# Designing a minibinder for an Actinomycetes polyketide cyclase

The target, a polyketide cyclase / dehydrase and lipid transport protein from Actinomycetes: MCEARGVTSIQVADDTFVAAAPEAAREALGDQSQWRRWWPDLTLTVVEDRGPAGIRWTVAGPVDGTMEIWCEPVLDGFVLHYFMHGEPTGRLPRRERALYDELAEMNRNRRVAGKVMAFEVKRRLERGRAAGDPAVAAEAETGGARG

The starting design, a 70-residue minibinder: MRDVTFDSPQEEEDFEELLRVLELAAGYNPGHPLEEAERIARHVLESEAEEEGLEVRPEHIDALVEELRQ

The site lies mainly along a target helix, where the hydrophobic Val112, Val116 and Phe119 sit among the charged Glu105, Arg108, Arg111, Lys115, Glu120 and Arg123. The target's Asp14 lies on a nearby strand. The binder meets this surface with helix 1, helix 2 and the loop between them.

All structures and outcomes here come from computing and comparing predicted interfaces, not from measurement.

## 1. Binder Arg39

What does R39A, in helix 2, do to the starting design?

It is predicted to boost binding. The binder's Arg39 rests against the target's Arg123, bringing two positive charges together. Alanine keeps the contact without the charge, so relief of repulsion is the likely benefit, although packing also shifts elsewhere. This candidate becomes the running best.

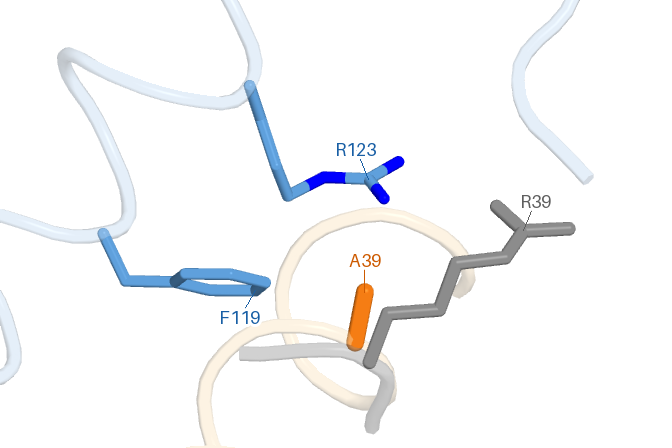
R39A beside target Phe119 and Arg123, with the old side chain gray, the new one orange and target residues blue. Here and below, any dashes link polar atoms that lie close in one sampled model; the text counts only contacts that most of the models share.

## 2. Binder Glu48

How does E48L, further along helix 2, compare with the running best?

The replacement is predicted to be harmless, but brings no gain and is not kept. Glutamate forms salt bridges with the target's Arg111 and Lys115, whereas leucine lies against Arg108 and Lys115. Contact with the long carbon stems of these side chains may offset the lost charge pairing.

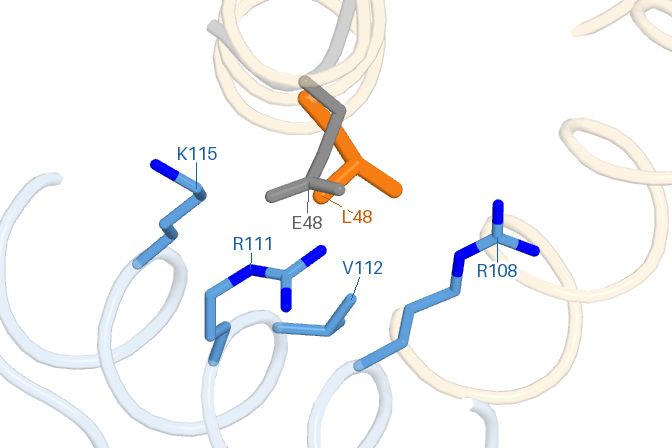
E48L with target Arg108, Arg111, Val112 and Lys115.

## 3. Binder Leu24

What happens when L24Q puts a polar side chain in helix 1?

Predicted binding stays about the same, and the running best stands. Glutamine retains leucine's contacts with the target's Asn109 and Val112 but loses Arg108. These partly polar surroundings seem to accept either side chain.

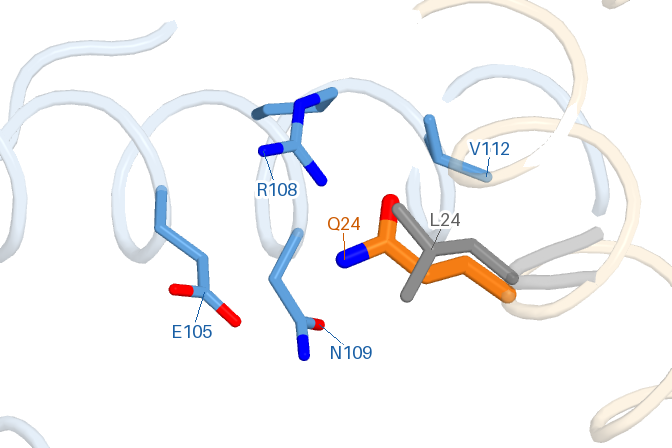
L24Q with target Glu105, Arg108, Asn109 and Val112.

## 4. Binder Glu51

What follows from reversing a helix 2 charge with E51R?

The candidate is expected to bind about equally well and is set aside. Glutamate pairs with the target's Lys115 but sits near its negative Asp14. Arginine pairs with Asp14 but approaches the target's positive Arg111, apparently exchanging one mix of attraction and repulsion for another.

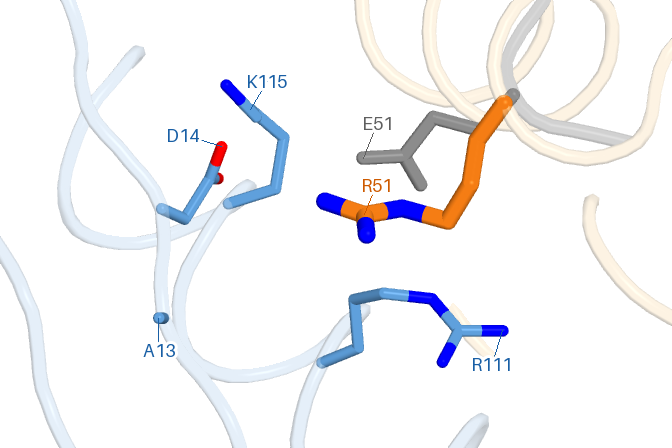
E51R with target Asp14, Arg111 and Lys115.

## 5. Binder Glu35, Glu48 and Glu52

How do E35A, E48R and E52M fare together in helix 2?

They are predicted to be very harmful and are dropped. In the running best, Glu48 pairs with the target's Arg111 and Lys115, Glu52 pairs with Arg111, and Glu35 has no steady partner. The candidate cannot be placed reliably on the target. Removing acids and adding arginine beside a positive patch plausibly causes repulsion, but no replacement can be blamed individually.

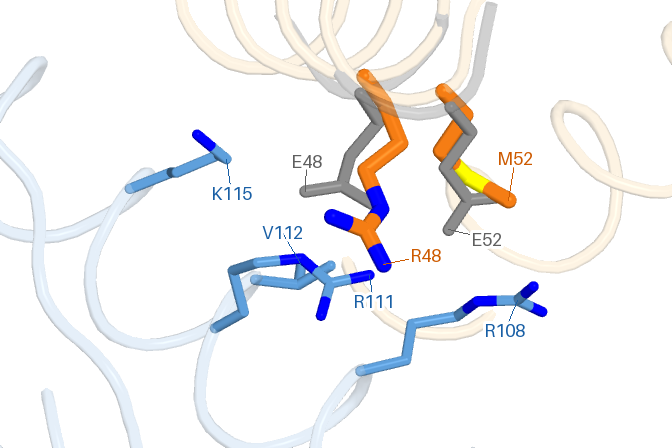
E48R and E52M laid onto the earlier design's pose, near target Arg108, Arg111 and Lys115.

## 6. Binder Ile40

What is the effect of I40W in the middle of helix 2?

It is predicted to diminish binding sharply, so isoleucine stays. The binder's Ile40 nestles among the target's Val116, Phe119 and Glu120. With tryptophan, no dependable bound arrangement emerges, suggesting that its double ring is too large for this space.

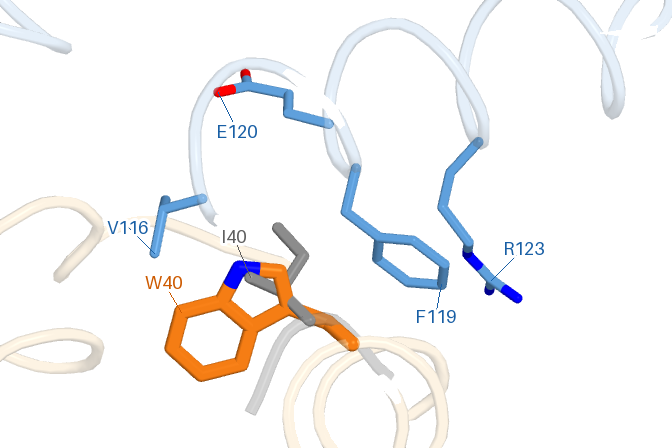
I40W with target Val116, Phe119, Glu120 and Arg123.

## 7. Binder Val21, Ala25 and Glu36

What comes of combining V21S and A25W in helix 1 with E36Y in helix 2?

This candidate is expected to be a far weaker binder and is discarded. Beforehand, the binder's Val21 and Ala25 only graze the target, while Glu36 forms salt bridges with target Arg123 and Arg127. The new contacts are too uncertain to read. Lost charge pairing or crowding by tryptophan could contribute.

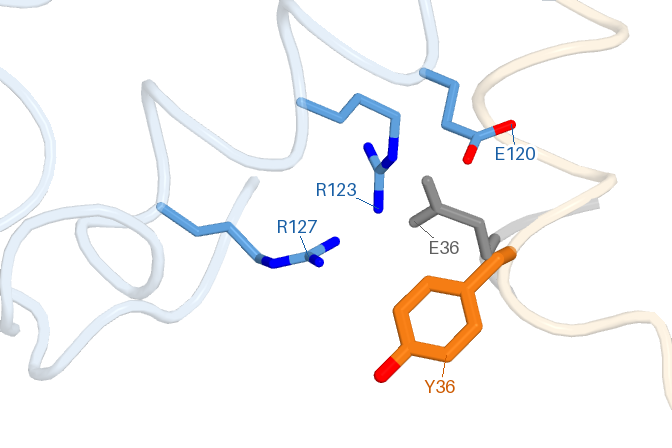
E36Y laid onto the earlier design's pose, near target Glu120, Arg123 and Arg127.

## 8. Binder His43

Does H43V, in helix 2, make a difference?

The candidate is predicted to bind worse, and histidine is retained. Both side chains touch the target's Phe119, and the binder's Val44 and Ser47 even gain contact with it. The contacts therefore do not explain the loss, though a flat histidine ring may suit phenylalanine better than branched valine does.

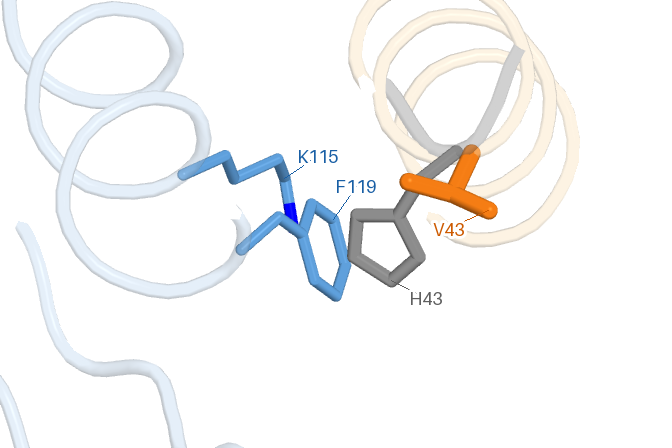
H43V with target Lys115 and Phe119.

## 9. Binder Glu17, Ala39 and Ile40

How does the design respond to E17R in helix 1 plus A39S and I40L in helix 2?

It is predicted to bind far worse, so the running best is unchanged. Binder Glu17 normally pairs with the target's Arg108, while Ala39 and Ile40 cover target Val116, Phe119, Glu120 and Arg123. The candidate has no trustworthy placement. Arginine facing arginine may repel, and leucine may fit differently from isoleucine, but these effects cannot be separated.

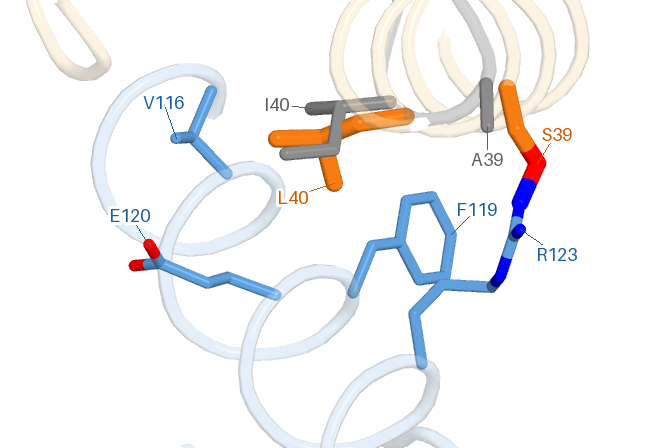
I40L and A39S with target Val116, Phe119, Glu120 and Arg123.

## 10. Binder Glu52

What does shortening a helix 2 acid with E52D do?

It is predicted to be harmless, without an advantage, and is not carried forward. Aspartate preserves the salt bridge to the target's Arg111 and adds one to Arg108. Such surface pairs compete with water, which may be why another makes little difference.

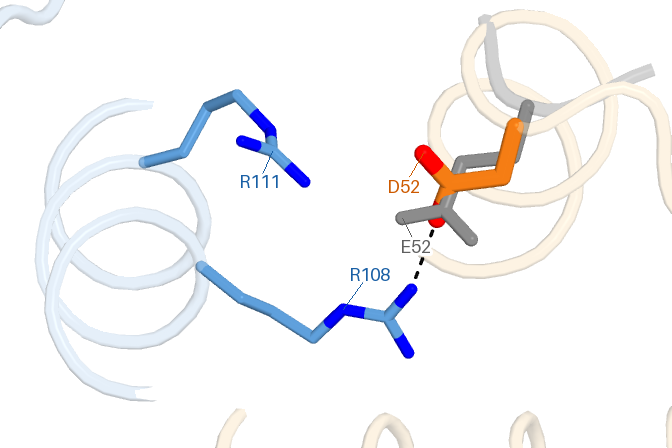
E52D with target Arg108 and Arg111.

## 11. Binder Ala25

How does A25L, a larger side chain in helix 1, fare?

Binding is expected to be essentially unchanged, and alanine stays. Alanine just brushes the target's Val112 and Val116, whereas leucine settles against Val112. Meanwhile binder Glu17 loses its packing against target Arg108, perhaps cancelling any gain.

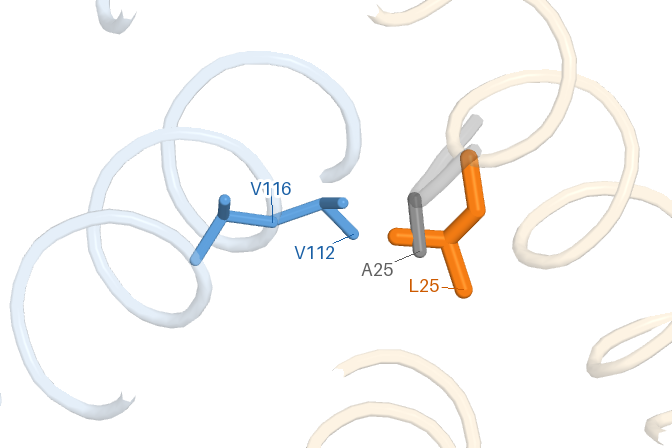
A25L with target Val112 and Val116.

## 12. Binder Glu36, Glu48 and Glu52

What results from E36W, E48S and E52W, all in helix 2?

The combination is predicted to be harmful and is not kept. Binder Trp36 lies against the target's Arg123, Arg124 and Arg146, and Trp52 against its Arg108 and Arg111, while Ser48 scarcely reaches its Lys115. All three glutamates' salt bridges disappear, and the added packing apparently fails to compensate.

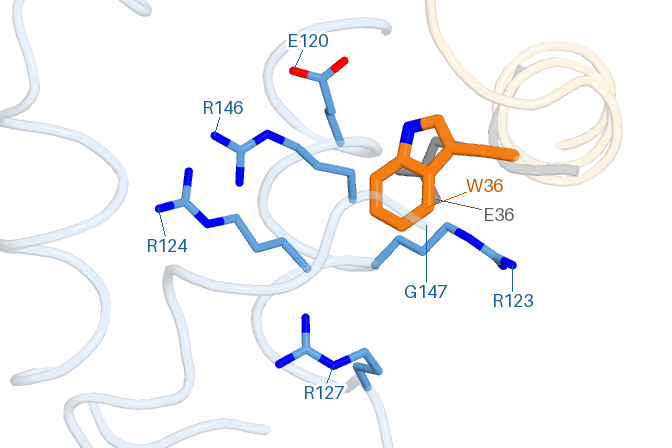
E36W with target Arg123, Arg124, Arg127 and Arg146.

## 13. Binder Leu24, Ala26 and Asn29

What happens with L24Q and A26K in helix 1 and N29M in the following loop?

The candidate is expected to be a far stronger binder and becomes the running best, with R39A retained. Binder Gln24 keeps leucine's contacts with the target's Arg108, Asn109 and Val112, and its amide adds a hydrogen bond to the backbone of target Glu105. Binder Lys26 makes no lasting contact, and Met29 touches target Val116 more lightly than asparagine does.

The hydrogen bond may help, but L24Q alone is neutral in candidate 3. The gain belongs to the combination, and the contacts do not fully explain it.

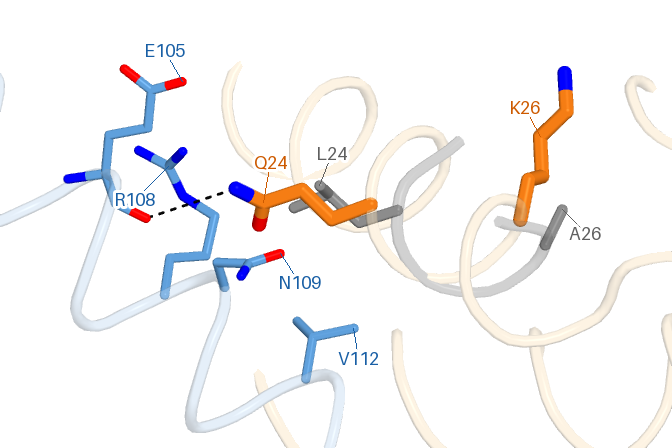
L24Q and A26K with target Glu105, Arg108, Asn109 and Val112.

## 14. Binder Glu35

What does removing a helix 2 charge with E35Q do?

The replacement is predicted to be harmless but no improvement, so glutamate remains. In the new running best, Glu35 forms a salt bridge with the target's Arg123. Glutamine has no steady partner, which suggests that this bridge contributes little.

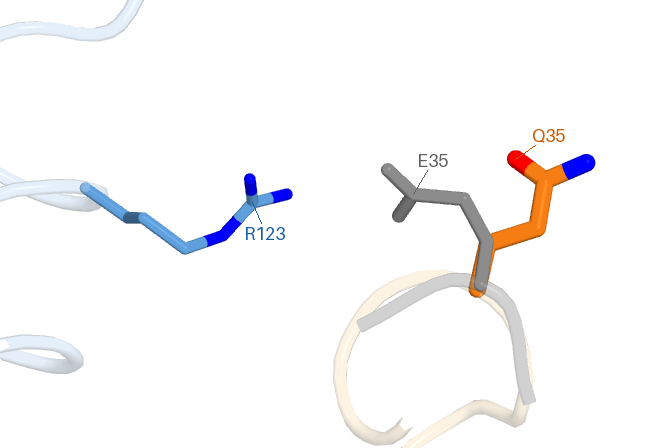
E35Q with target Arg123.

## 15. Binder Glu17, Val21 and Ser47

How do E17L and V21N in helix 1 combine with S47E in helix 2?

Together they are predicted to diminish binding greatly and are discarded. Binder Leu17 touches the target's Arg108 but cannot form glutamate's salt bridge, and position 21 shifts its contact from target Arg108 to Val112. Binder Glu47 trades serine's hydrogen bond to target Lys115 for a salt bridge, while approaching the target's Asp14. That repulsion and the lost Arg108 pairing are plausible causes, though neither is isolated.

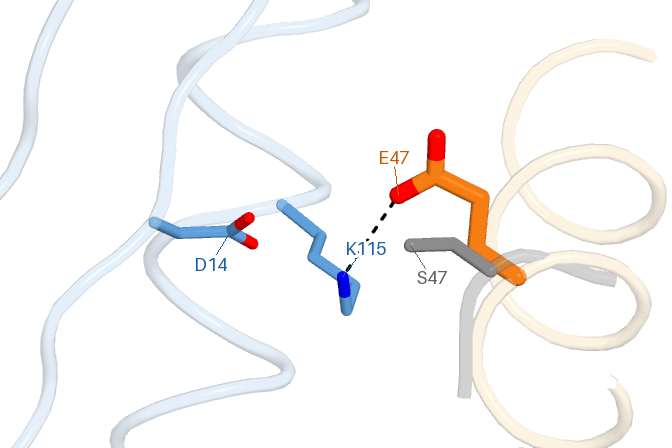
S47E with target Asp14 and Lys115.

## 16. Binder Arg20, Val21 and Glu52

What is the effect of R20Q and V21I in helix 1 with E52V in helix 2?

The candidate is predicted to bind about as well as the running best and is not adopted. Binder Gln20 replaces a like-charge encounter with the target's Arg108 by a hydrogen bond, and Ile21 keeps valine's contact there. Binder Val52 gives up the salt bridge to target Arg111. Gain and loss may cancel, or each may be small.

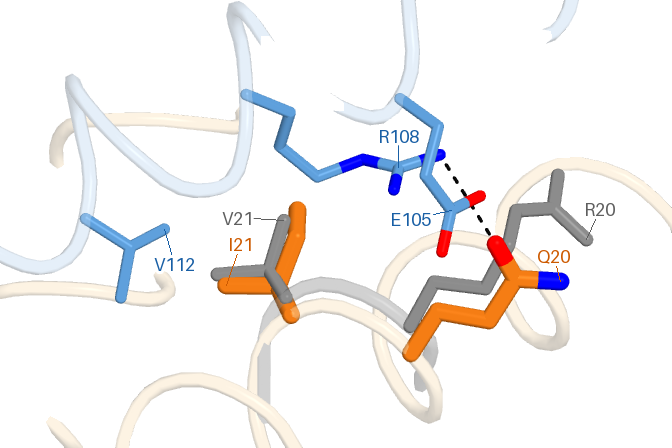
R20Q and V21I with target Glu105, Arg108 and Val112.

## What this target wants from a binder

The overall best is candidate 13, which carries L24Q, A26K, N29M and R39A and is predicted to bind far better than the start, with a confidently modelled interface.

Its sequence: MRDVTFDSPQEEEDFEELLRVLEQAKGYMPGHPLEEAEAIARHVLESEAEEEGLEVRPEHIDALVEELRQ

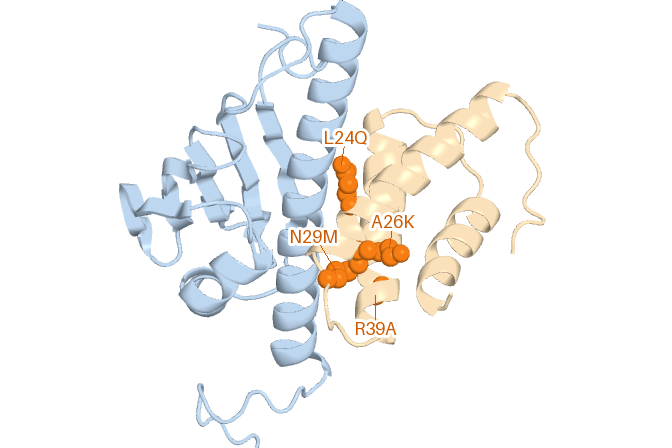
The final complex, with the target pale blue, the binder pale orange and side chains that differ from the start as orange spheres.

The predictions favor closely fitted side chains over the target's Val112, Val116 and Phe119. Binder Ile40 and His43 have the clearest support, since tryptophan at 40 and valine at 43 each weaken predicted binding alone. Binder Tyr28 and Val44 also cover this patch, though neither is varied.

Around it, the predictions favor acids facing positive target residues: binder Glu17 opposite Arg108, and Glu48 and Glu52 opposite the Arg111 and Lys115 patch. Opposite target Arg123, they prefer a small, neutral Ala39 to arginine. Binder Gln24 is favored in company with Lys26 and Met29.

Several acids can be replaced individually at little predicted cost, but every candidate that removes three together, or replaces binder Glu17 alongside other changes, fares worse. The predictions therefore favor preserving the acidic rim, avoiding uncompensated like charges and keeping bulky side chains out of binder position 40.